Designing an antibody Fv against the phosphocarrier protein HPr

The starting design is an antibody Fv whose heavy and light chains sit mainly against helices of its target, the phosphocarrier protein HPr from Bacillota. All structures and binding outcomes here are computed predictions, not measurements.

Target sequence: MHTVRLESRYGAADGLTPPIAAKIAECASKYKAHLSIVAGGRMTQIESLISVLSMDLRRGLPLTIVAEGPDAEAAAEDMRKLIEG

Starting design: VH: DVQLQESGPSLVKPSQTLSLTCSVTGDSVSRGNWSWIRKFPGNRLEYMGFVTNKGNTGYNPSLKSRISITRDTSKNQYYLDLNSVTTEDTATYYCANGALVYWGQGTLVTVSA VL: DIVLTQSPATLSVTPGNSVSLSCRASQSIGFSLHWYQQKSHESPRLLIKYIKFLMSGIPSRFSGSGSGTDFTLSINSVETEDFGMYFCQQSYQLPLTFGGGTKLEIK

The two are predicted to dock like this:
Amino acid sequence: MHTVRLESRYGAADGLTPPIAAKIAECASKYKAHLSIVAGGRMTQIESLISVLSMDLRRGLPLTIVAEGPDAEAAAEDMRKLIEG
Amino acid sequence: DVQLQESGPSLVKPSQTLSLTCSVTGDSVSRGNWSWIRKFPGNRLEYMGFVTNKGNTGYNPSLKSRISITRDTSKNQYYLDLNSVTTEDTATYYCANGALVYWGQGTLVTVSA
Amino acid sequence: DIVLTQSPATLSVTPGNSVSLSCRASQSIGFSLHWYQQKSHESPRLLIKYIKFLMSGIPSRFSGSGSGTDFTLSINSVETEDFGMYFCQQSYQLPLTFGGGTKLEIK
């Protein structure tokens, strides 16, 4: 099992909006890897628009992108770019 | 493994509050995000709203001040309250998880004088 | 609200033939389009998430395609257990919305 952890910081906007949350969920759906975000000591799997909205991401918030699966590196890097804006 | 089951009255009078319970097994209500959906006669589905793992809610604007979704994590249940119902609220009501993967069996609620 | 328009409203097919069901969104929704099946007296069953990814246990005769505003669910060689209602659903913005459905029935 291949697992990648990337440190990042939310920068796509001041806060999380439904269009940005939809792009995050869409990004995760393109990969076989399972993606999660760790922020504020809480790990949230990226599985739906609502799961992303529940994370309450704000500009500057430090986070870790966790990807597990065969394409984990590509998934994590693609997600990192989206998260950072 | 995750199972959801709706319970509550099948008949409600106009102007009353429709109250339903969703009992969840195989997962913790406090860890998940949870939804209510309804299906009208004629097969139209309407997403009603959700409650998150932090207890935050989001509601369909069409239901605005009439809807409340709450939870009781000690009972592993979450709830729908729909105020001031009319016959147009007659529908089959479903509870589901936030990703809309796991659904309850549905419960028909008829609003009739 | 994002309106999803499904066509046709009813599709009559002989088992063994293939069919395609259409879903059109009132605005671009990217990949955020999902397909559900609902048989009589059952709850909706998620078949396909994000246009084309089959859920576990869904037969490979089901497939999805499309992008942006135009989406298609295809069933290759329809079987008798496939008859019922099919709904598309978007998760691009709140409120989540469903299409009006296509009834797949035996010809």
């Amino acid at each position: 099992m291949h697992t990648v952890r990337l440190e990042s910081r939310y920068g796509a906007a001041d806060g999380l909006t439904p269009p940005i949350a939809a792009k995050i969920a869409e990004c995760a759906s393109k990969y076989k890897a399972h993606l999660s975000i760790v922020a504020g000591g809480r790990m949230t799997q990226i599985e739906s628009l609502i799961s992303v909205l529940s994370m309450d991401l704000r500009r500057g918030l430090p986070l870790t992108i966790v990807a597990e699966g065969p394409d984990a590196e590509a998934a994590a890097e693609d997600m990192r770019k989206l998260i950072e804006g | 493994d995750v199972q959801l089951q709706e319970s509550g009255p099948s008949l409600v009078k106009p102007s009353q509050t429709l109250s339903l319970t969703c009992s969840v097994t195989g997962d913790s209500v406090s860890r998940g995000n949870w939804s209510w959906i309804r299906k009208f006669p004629g097969n139209r589905l309407e997403y009603m709203g959700f409650v998150t793992n932090k207890g935050n809610t989001g509601y369909n604007p069409s239901l605005k001040s009439r809807i409340s979704i709450t939870r009781d994590t000690s009972k592993n249940q979450y709830y729908l309250d729909l105020n001031s119902v009319t016959t147009e609220d007659t529908a089959t009501y479903y509870c589901a998880n936030g990703a809309l993967v796991y659904w309850g069996q549905g419960t028909l609620v008829t609003v009739s004088a | 609200d994002i309106v999803l328009t499904q066509s046709p409203a009813t599709l009559s097919v002989t088992p063994g033939n293939s069919v395609s069901l259409s879903c059109r969104a009132s605005q671009s929704i990217g990949f955020s389009l999902h397909w559900y099946q609902q048989k009589s007296h059952e709850s909706p069953r998620l078949l396909i998430k994000y246009i084309k990814f089959l859920m576990s246990g869904i037969p490979s005769r089901f497939s999805g395609s499309g992008s942006g505003t135009d989406f298609t669910l295809s069933i290759n060689s329809v079987e008798t257990e496939d008859f019922g209602m099919y709904f598309c659903q978007q998760s691009y913005q709140l409120p989540l919305t469903f299409g009006g459905g296509t009834k797949l029935e035996i010809k």

Residues are numbered sequentially along each chain, not by an antibody numbering scheme. Heavy N33 and F50 rest on target I50, heavy T52 on target S54, and heavy K54 on target R42. Light L94 covers target L49 and L53, while light F31 and Y50 lie along the helix bearing target A25, E26 and S29. Each mutant is made from, and compared with, the current lead, which at first is this design.

Light Y50, in CDR-L2, lies against target A25 and S29. Does Y50L hurt predicted binding? Yes, badly, and the change is dropped. The mutant cannot be placed on the target with confidence, so its contacts are unknown. A branched leucine may be a poor substitute for a broad ring lying against the helix.

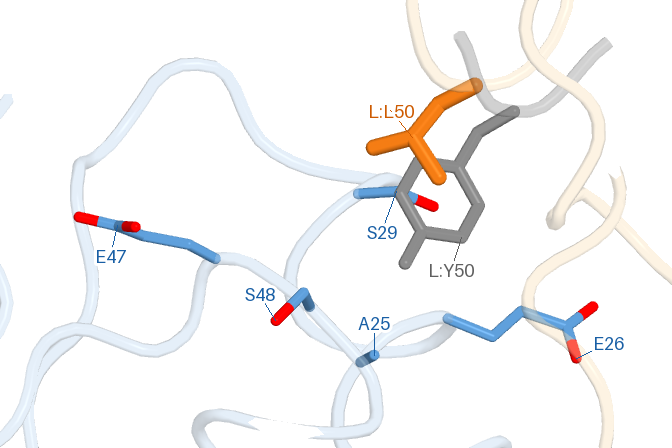
Light Y50L near target A25, E26 and S29, with the old side chain gray, the new one orange and target residues blue. The close-ups each come from a single predicted structure, whose polar contacts are dashed; only those that persist from model to model count as bonds in the text.

Heavy K54, in CDR-H2, touches target R42 and hydrogen-bonds to the backbone of target S54, while light F31, in CDR-L1, rests on target E26. Should heavy K54R with light F31K count as a downgrade? No, it is a predicted upgrade and becomes the current lead. Light K31 still touches E26, and a positive side chain plausibly suits that acid better than phenylalanine does. Heavy R54 puts its charge near the similarly positive R42, which is no obvious help. Neither change can be credited alone.

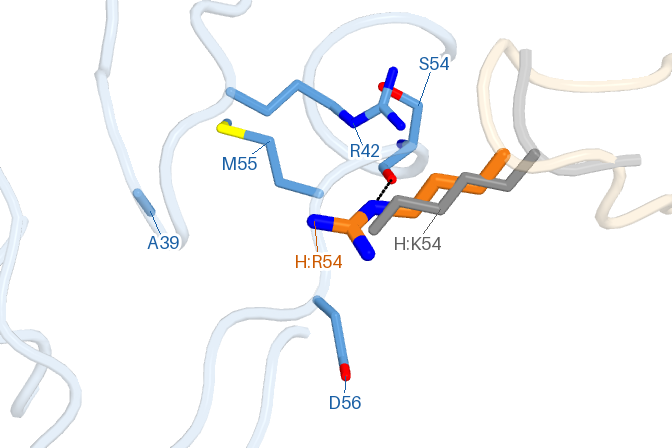
Heavy K54R near target R42, S54 and D56.

Light K31 now rests on target E26, and neighboring light S32 grazes target A22 and E26. Is binding preserved with K31I and S32T? No, it is predicted to fall sharply, so the current lead stays. Both new side chains press against E26. Losing the positive charge may be costly, as may crowding the helix with branched residues.

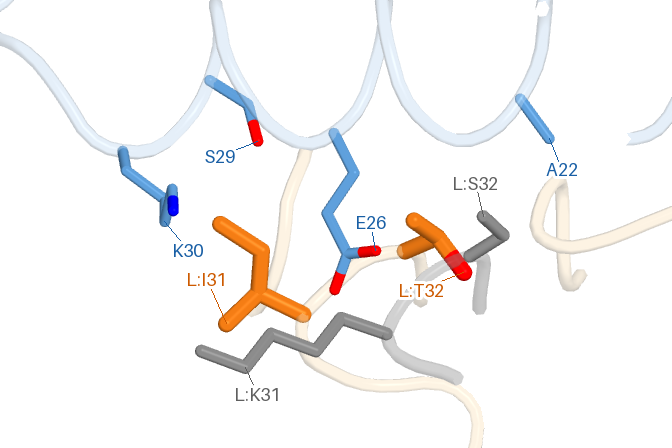
Light K31I and S32T beside target A22 and E26.

Light L94, in CDR-L3, covers target L49 and L53. Does L94Y hurt? Yes, modelled binding is much weaker, and leucine is retained. The binder shifts, and the tyrosine only brushes target P18. A large aromatic side chain probably cannot nestle against the target's leucines as another leucine can.

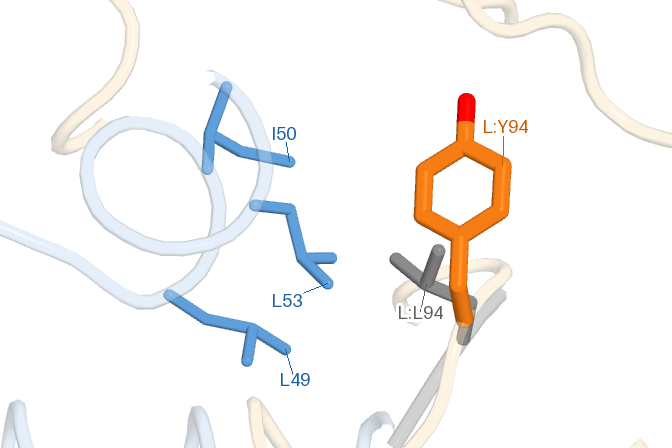
Light L94Y with target L49, I50 and L53.

Neither heavy S30, in CDR-H1, nor light G30, in CDR-L1, touches the target consistently. Would heavy S30A with light G30D be a step down? No, it is essentially a lateral move in predicted binding, and is not adopted. The alanine remains out of contact, while the aspartate forms a salt bridge with target K23. The nearby negative charge of target E26 may offset that attraction.

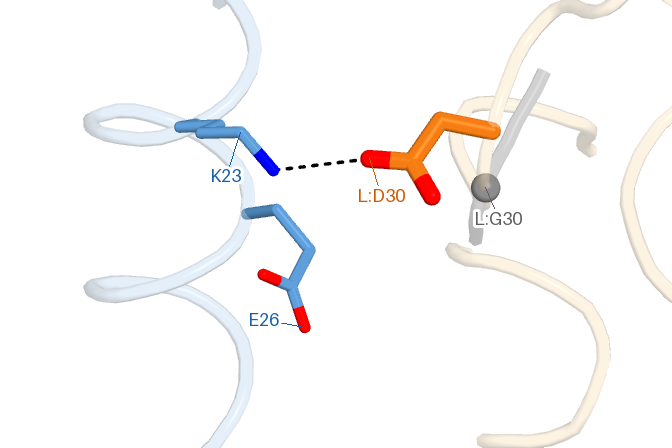
Light G30D near target K23 and E26.

Light L96, in CDR-L3, just reaches target L49. Does binding hold up with L96W? No, the prediction is far worse, and the change is discarded. The tryptophan does lie against target L49 and I50, so the added contact does not explain the loss. Its bulk may keep the rest of the interface from seating well.

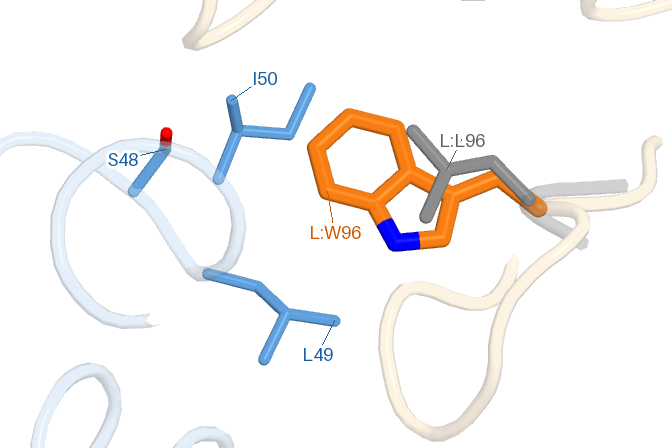
Light L96W beside target S48, L49 and I50.

Heavy T52, in CDR-H2, sits against target S54. Does T52S hurt? No, predicted binding is essentially unchanged, and the current lead keeps its threonine. The serine makes only slight contact with S54, but heavy N53 gains a hydrogen bond to that residue, perhaps making up for the missing methyl group.

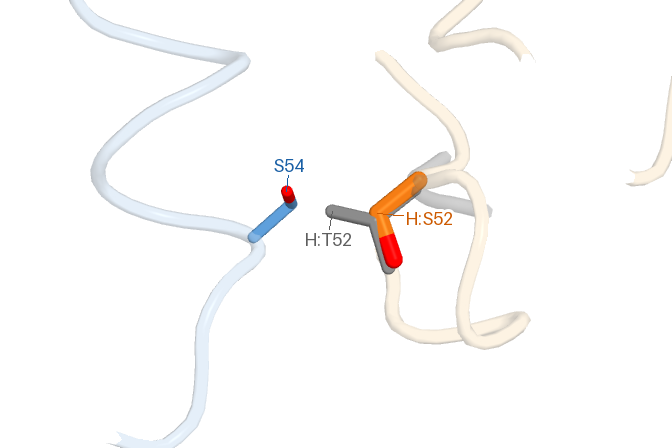
Heavy T52S next to target S54.

Is lengthening the same residue against target S54, with heavy T52Q, a downgrade? Yes, binding is predicted to weaken, so threonine stays. The glutamine touches target I50 and S54 and hydrogen-bonds to the backbone of I50. Since serine is tolerated, this position may prefer a short side chain, and holding a long, flexible one in place may cost more than the bond returns.

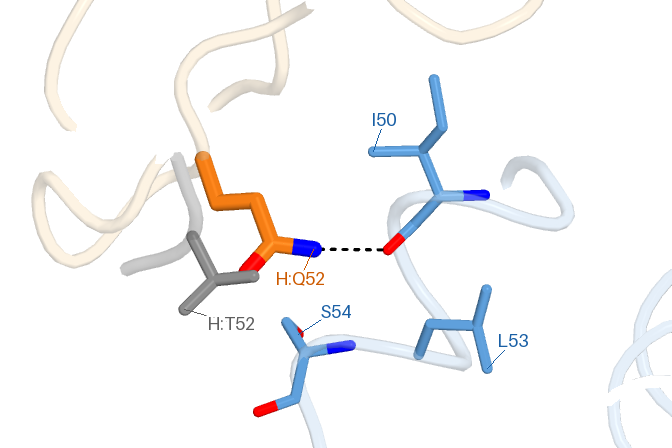
Heavy T52Q with target I50, L53 and S54.

Heavy G98, in CDR-H3, skims target S48 and I50, and light S91, in CDR-L3, skims target A22 and L49. Is binding preserved with heavy G98Y and light S91T? No, the computed result is much worse, and both are dropped. No reliable bound arrangement emerges. Putting a ring where glycine already meets the target could cause a clash, though the threonine may contribute too.

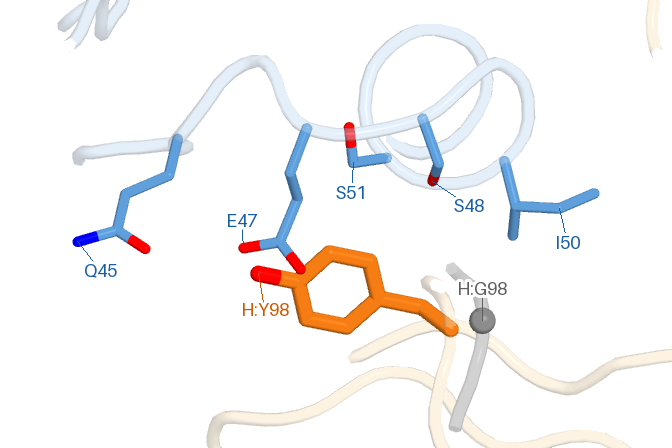
Heavy G98Y laid onto the earlier design's pose, near target E47, S48 and I50.

Light I29, in CDR-L1, has no lasting contact with the target, and light Q93, in CDR-L3, grazes target L49. Do I29V and Q93S hurt? No, together they help predicted binding, and this mutant becomes the current lead. The valine stays out of contact and the serine still grazes L49, so the contacts do not explain the gain. The smaller side chains may let their loops settle better.

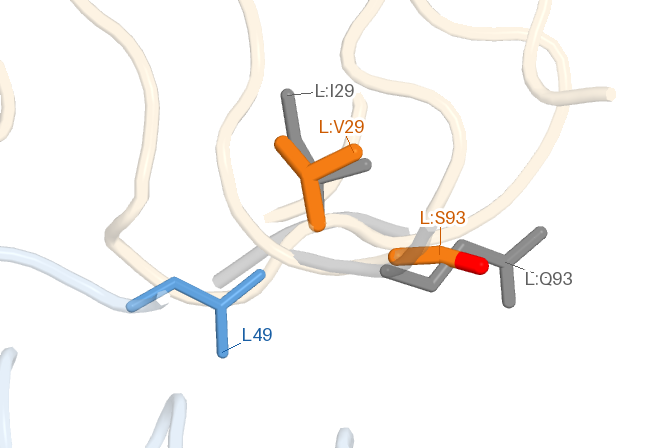
Light I29V and Q93S, shown with target L49.

Heavy R54 lies near target R42, and light Y92, in CDR-L3, lightly touches target P18, P19, A22 and L49. Should heavy R54V with light Y92P count as a downgrade? Yes, a large predicted one, and neither is kept. The binder moves, bringing the valine onto target S54 and the proline onto target S29. Heavy F50, T52 and N56 gain contact with target L53, but light K31 loses target E26, and light Y50 loses target A25 and E26. Proline may reshape its loop, though the valine could share the blame.

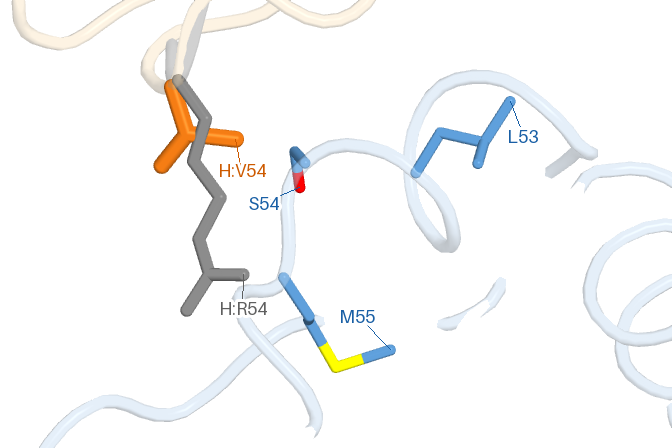
Heavy R54V near target L53, S54 and M55, with the old binder laid onto the new pose.

Heavy A99, in CDR-H3, brushes target E47 and S48, and light L96 brushes target L49. Does binding survive intact with heavy A99S and light L96A? No, it is predicted to be reduced, so the current lead stands. The serine keeps the same faint contacts, while the alanine no longer reaches the target steadily. Given the tryptophan result, light position 96 may need a medium-sized side chain, although this mutant does not isolate it.

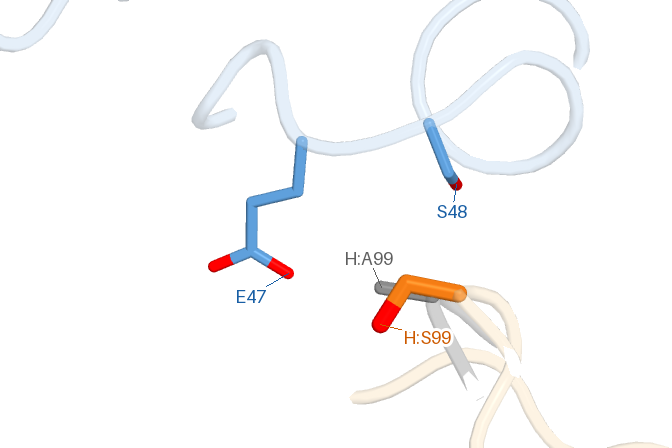
Heavy A99S beside target E47 and S48.

Light F53, in CDR-L2, grazes target S29 and K30, and light S91 grazes target A22 and L49. Do F53W and S91L hurt? Yes, predicted binding drops steeply, and both are rejected. The tryptophan just touches S29, and the leucine has the same slight contacts as serine, which leaves the loss unexplained. Both mutants that enlarge light S91 fare badly, hinting at limited room, but each carries another change.

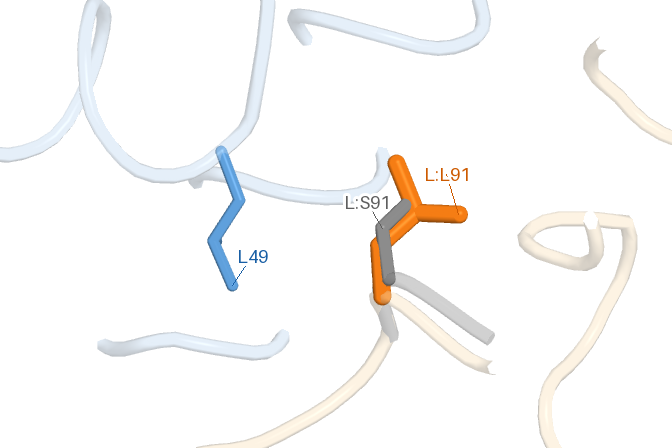
Light S91L near target L49.

Light G30 still has no consistent contact with the target. Is G30S a step down? No, it is a predicted upgrade and is carried forward as the current lead. The serine hydrogen-bonds to target K23 and E26. Light K31 and S32 also gain backbone hydrogen bonds with E26, and S32 adds a further hydrogen bond to it. Unlike the aspartate tried earlier, a neutral hydroxyl can partner both a base and an acid, which probably helps seat the loop.

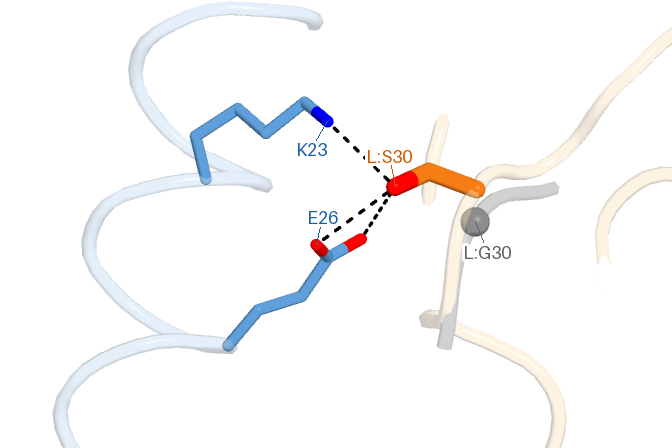
Light G30S with target K23 and E26.

Light Y92 now rests on target P19 and A22, and light L94 on target L49 and L53. Is binding preserved with Y92W and L94F? No, it is predicted to be far weaker, and the current lead is unchanged. The tryptophan lies on target A22 and K23, while the phenylalanine merely brushes target I50. Light S30 loses its bond to K23, and light Y50 loses target A25. As with L94Y, a ring at light position 94 gives up the target's leucines, a likely part of the loss.

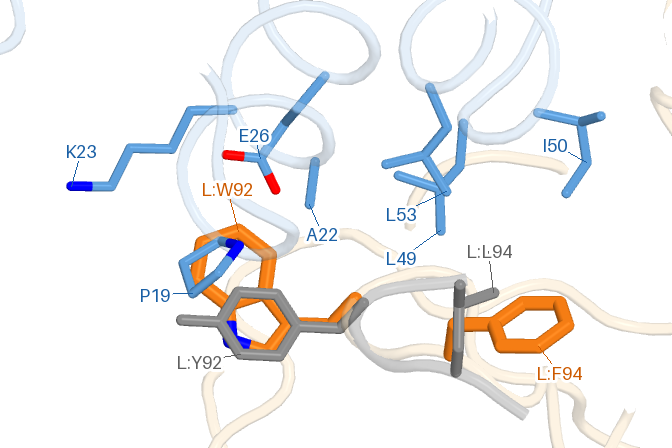
Light Y92W and L94F with target P19, A22, K23, L49, I50 and L53.

Heavy N33, in CDR-H1, sits against target I50, and heavy T52 against target S54. Do N33Q and T52A hurt? Yes, modelled binding weakens, and neither is adopted. The glutamine reaches target I50 and S51, the alanine only skims S54, and heavy R54 is no longer close to target R42. Either the longer amide or the loss of the hydroxyl shared by threonine and serine could be responsible.

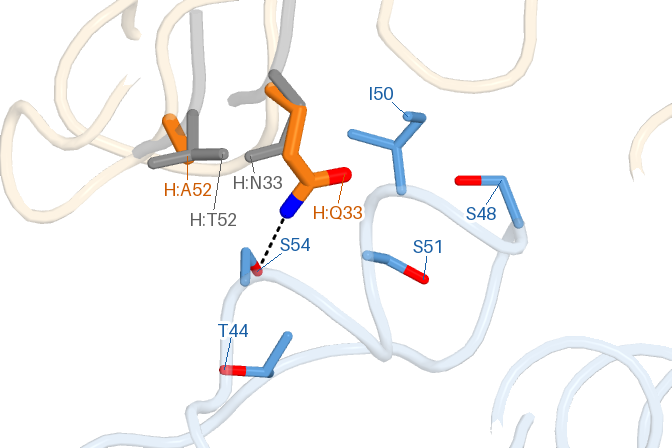
Heavy N33Q and T52A near target I50, S51 and S54.

Light K31 rests on target E26 and makes a backbone hydrogen bond with it, while light Y50 covers target A25, E26 and S29. Should K31H with Y50F count as a downgrade? Yes, predicted binding falls, and the current lead stays. The phenylalanine keeps the tyrosine's contacts, and the histidine touches and hydrogen-bonds to E26. However, light S30 loses its bonds to target K23 and E26, and light S32 loses its backbone bond with E26. That points toward the histidine unsettling CDR-L1, though the missing tyrosine hydroxyl may also matter.

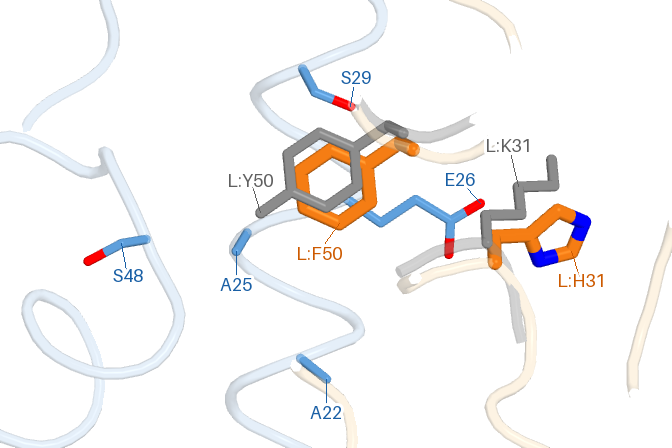
Light K31H and Y50F beside target A25, E26 and S29.

The best design overall carries heavy K54R and light I29V, G30S, F31K and Q93S. It is predicted to bind far better than the start, with a confidently modelled interface.

Final design: VH: DVQLQESGPSLVKPSQTLSLTCSVTGDSVSRGNWSWIRKFPGNRLEYMGFVTNRGNTGYNPSLKSRISITRDTSKNQYYLDLNSVTTEDTATYYCANGALVYWGQGTLVTVSA VL: DIVLTQSPATLSVTPGNSVSLSCRASQSVSKSLHWYQQKSHESPRLLIKYIKFLMSGIPSRFSGSGSGTDFTLSINSVETEDFGMYFCQQSYSLPLTFGGGTKLEIK

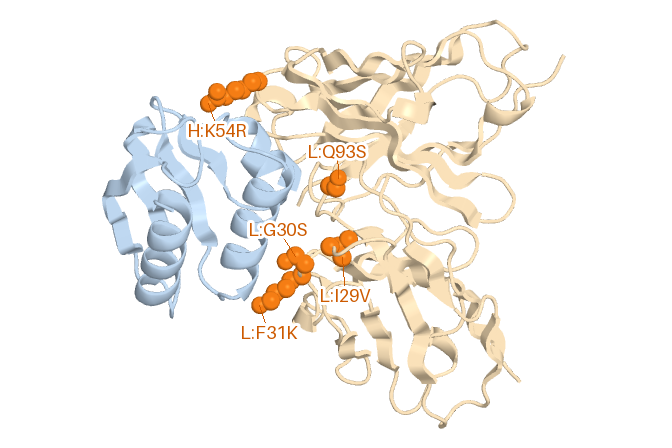
The whole final complex, with the target pale blue, the binder pale orange and side chains that differ from the start as orange spheres.

The predictions favor a polar CDR-L1 against target K23 and E26, with serines at light 30 and 32 and lysine at light 31. The serine at light 30 is the one gain traced to a single change. They also favor a ring at light 50 over target A25 and S29, tyrosine at light 92 over target P19 and A22, and leucine at light 94 against target L49 and L53. On the heavy chain, N33 and F50 cover target I50, and position 52 suits threonine or serine beside target S54. Heavy R54 hydrogen-bonds to the backbone of target S54 in the final model, despite the like charge of target R42 nearby.

The predictions disfavor aromatic residues at light 94, tryptophan at light 96 and glutamine at heavy 52. Paired changes also suggest caution about enlarging heavy G98 or light S91, or placing proline at light 92. An added contact or salt bridge is not enough to improve predicted binding, and the favored designs use modest changes that leave the existing hydrophobic contacts in place.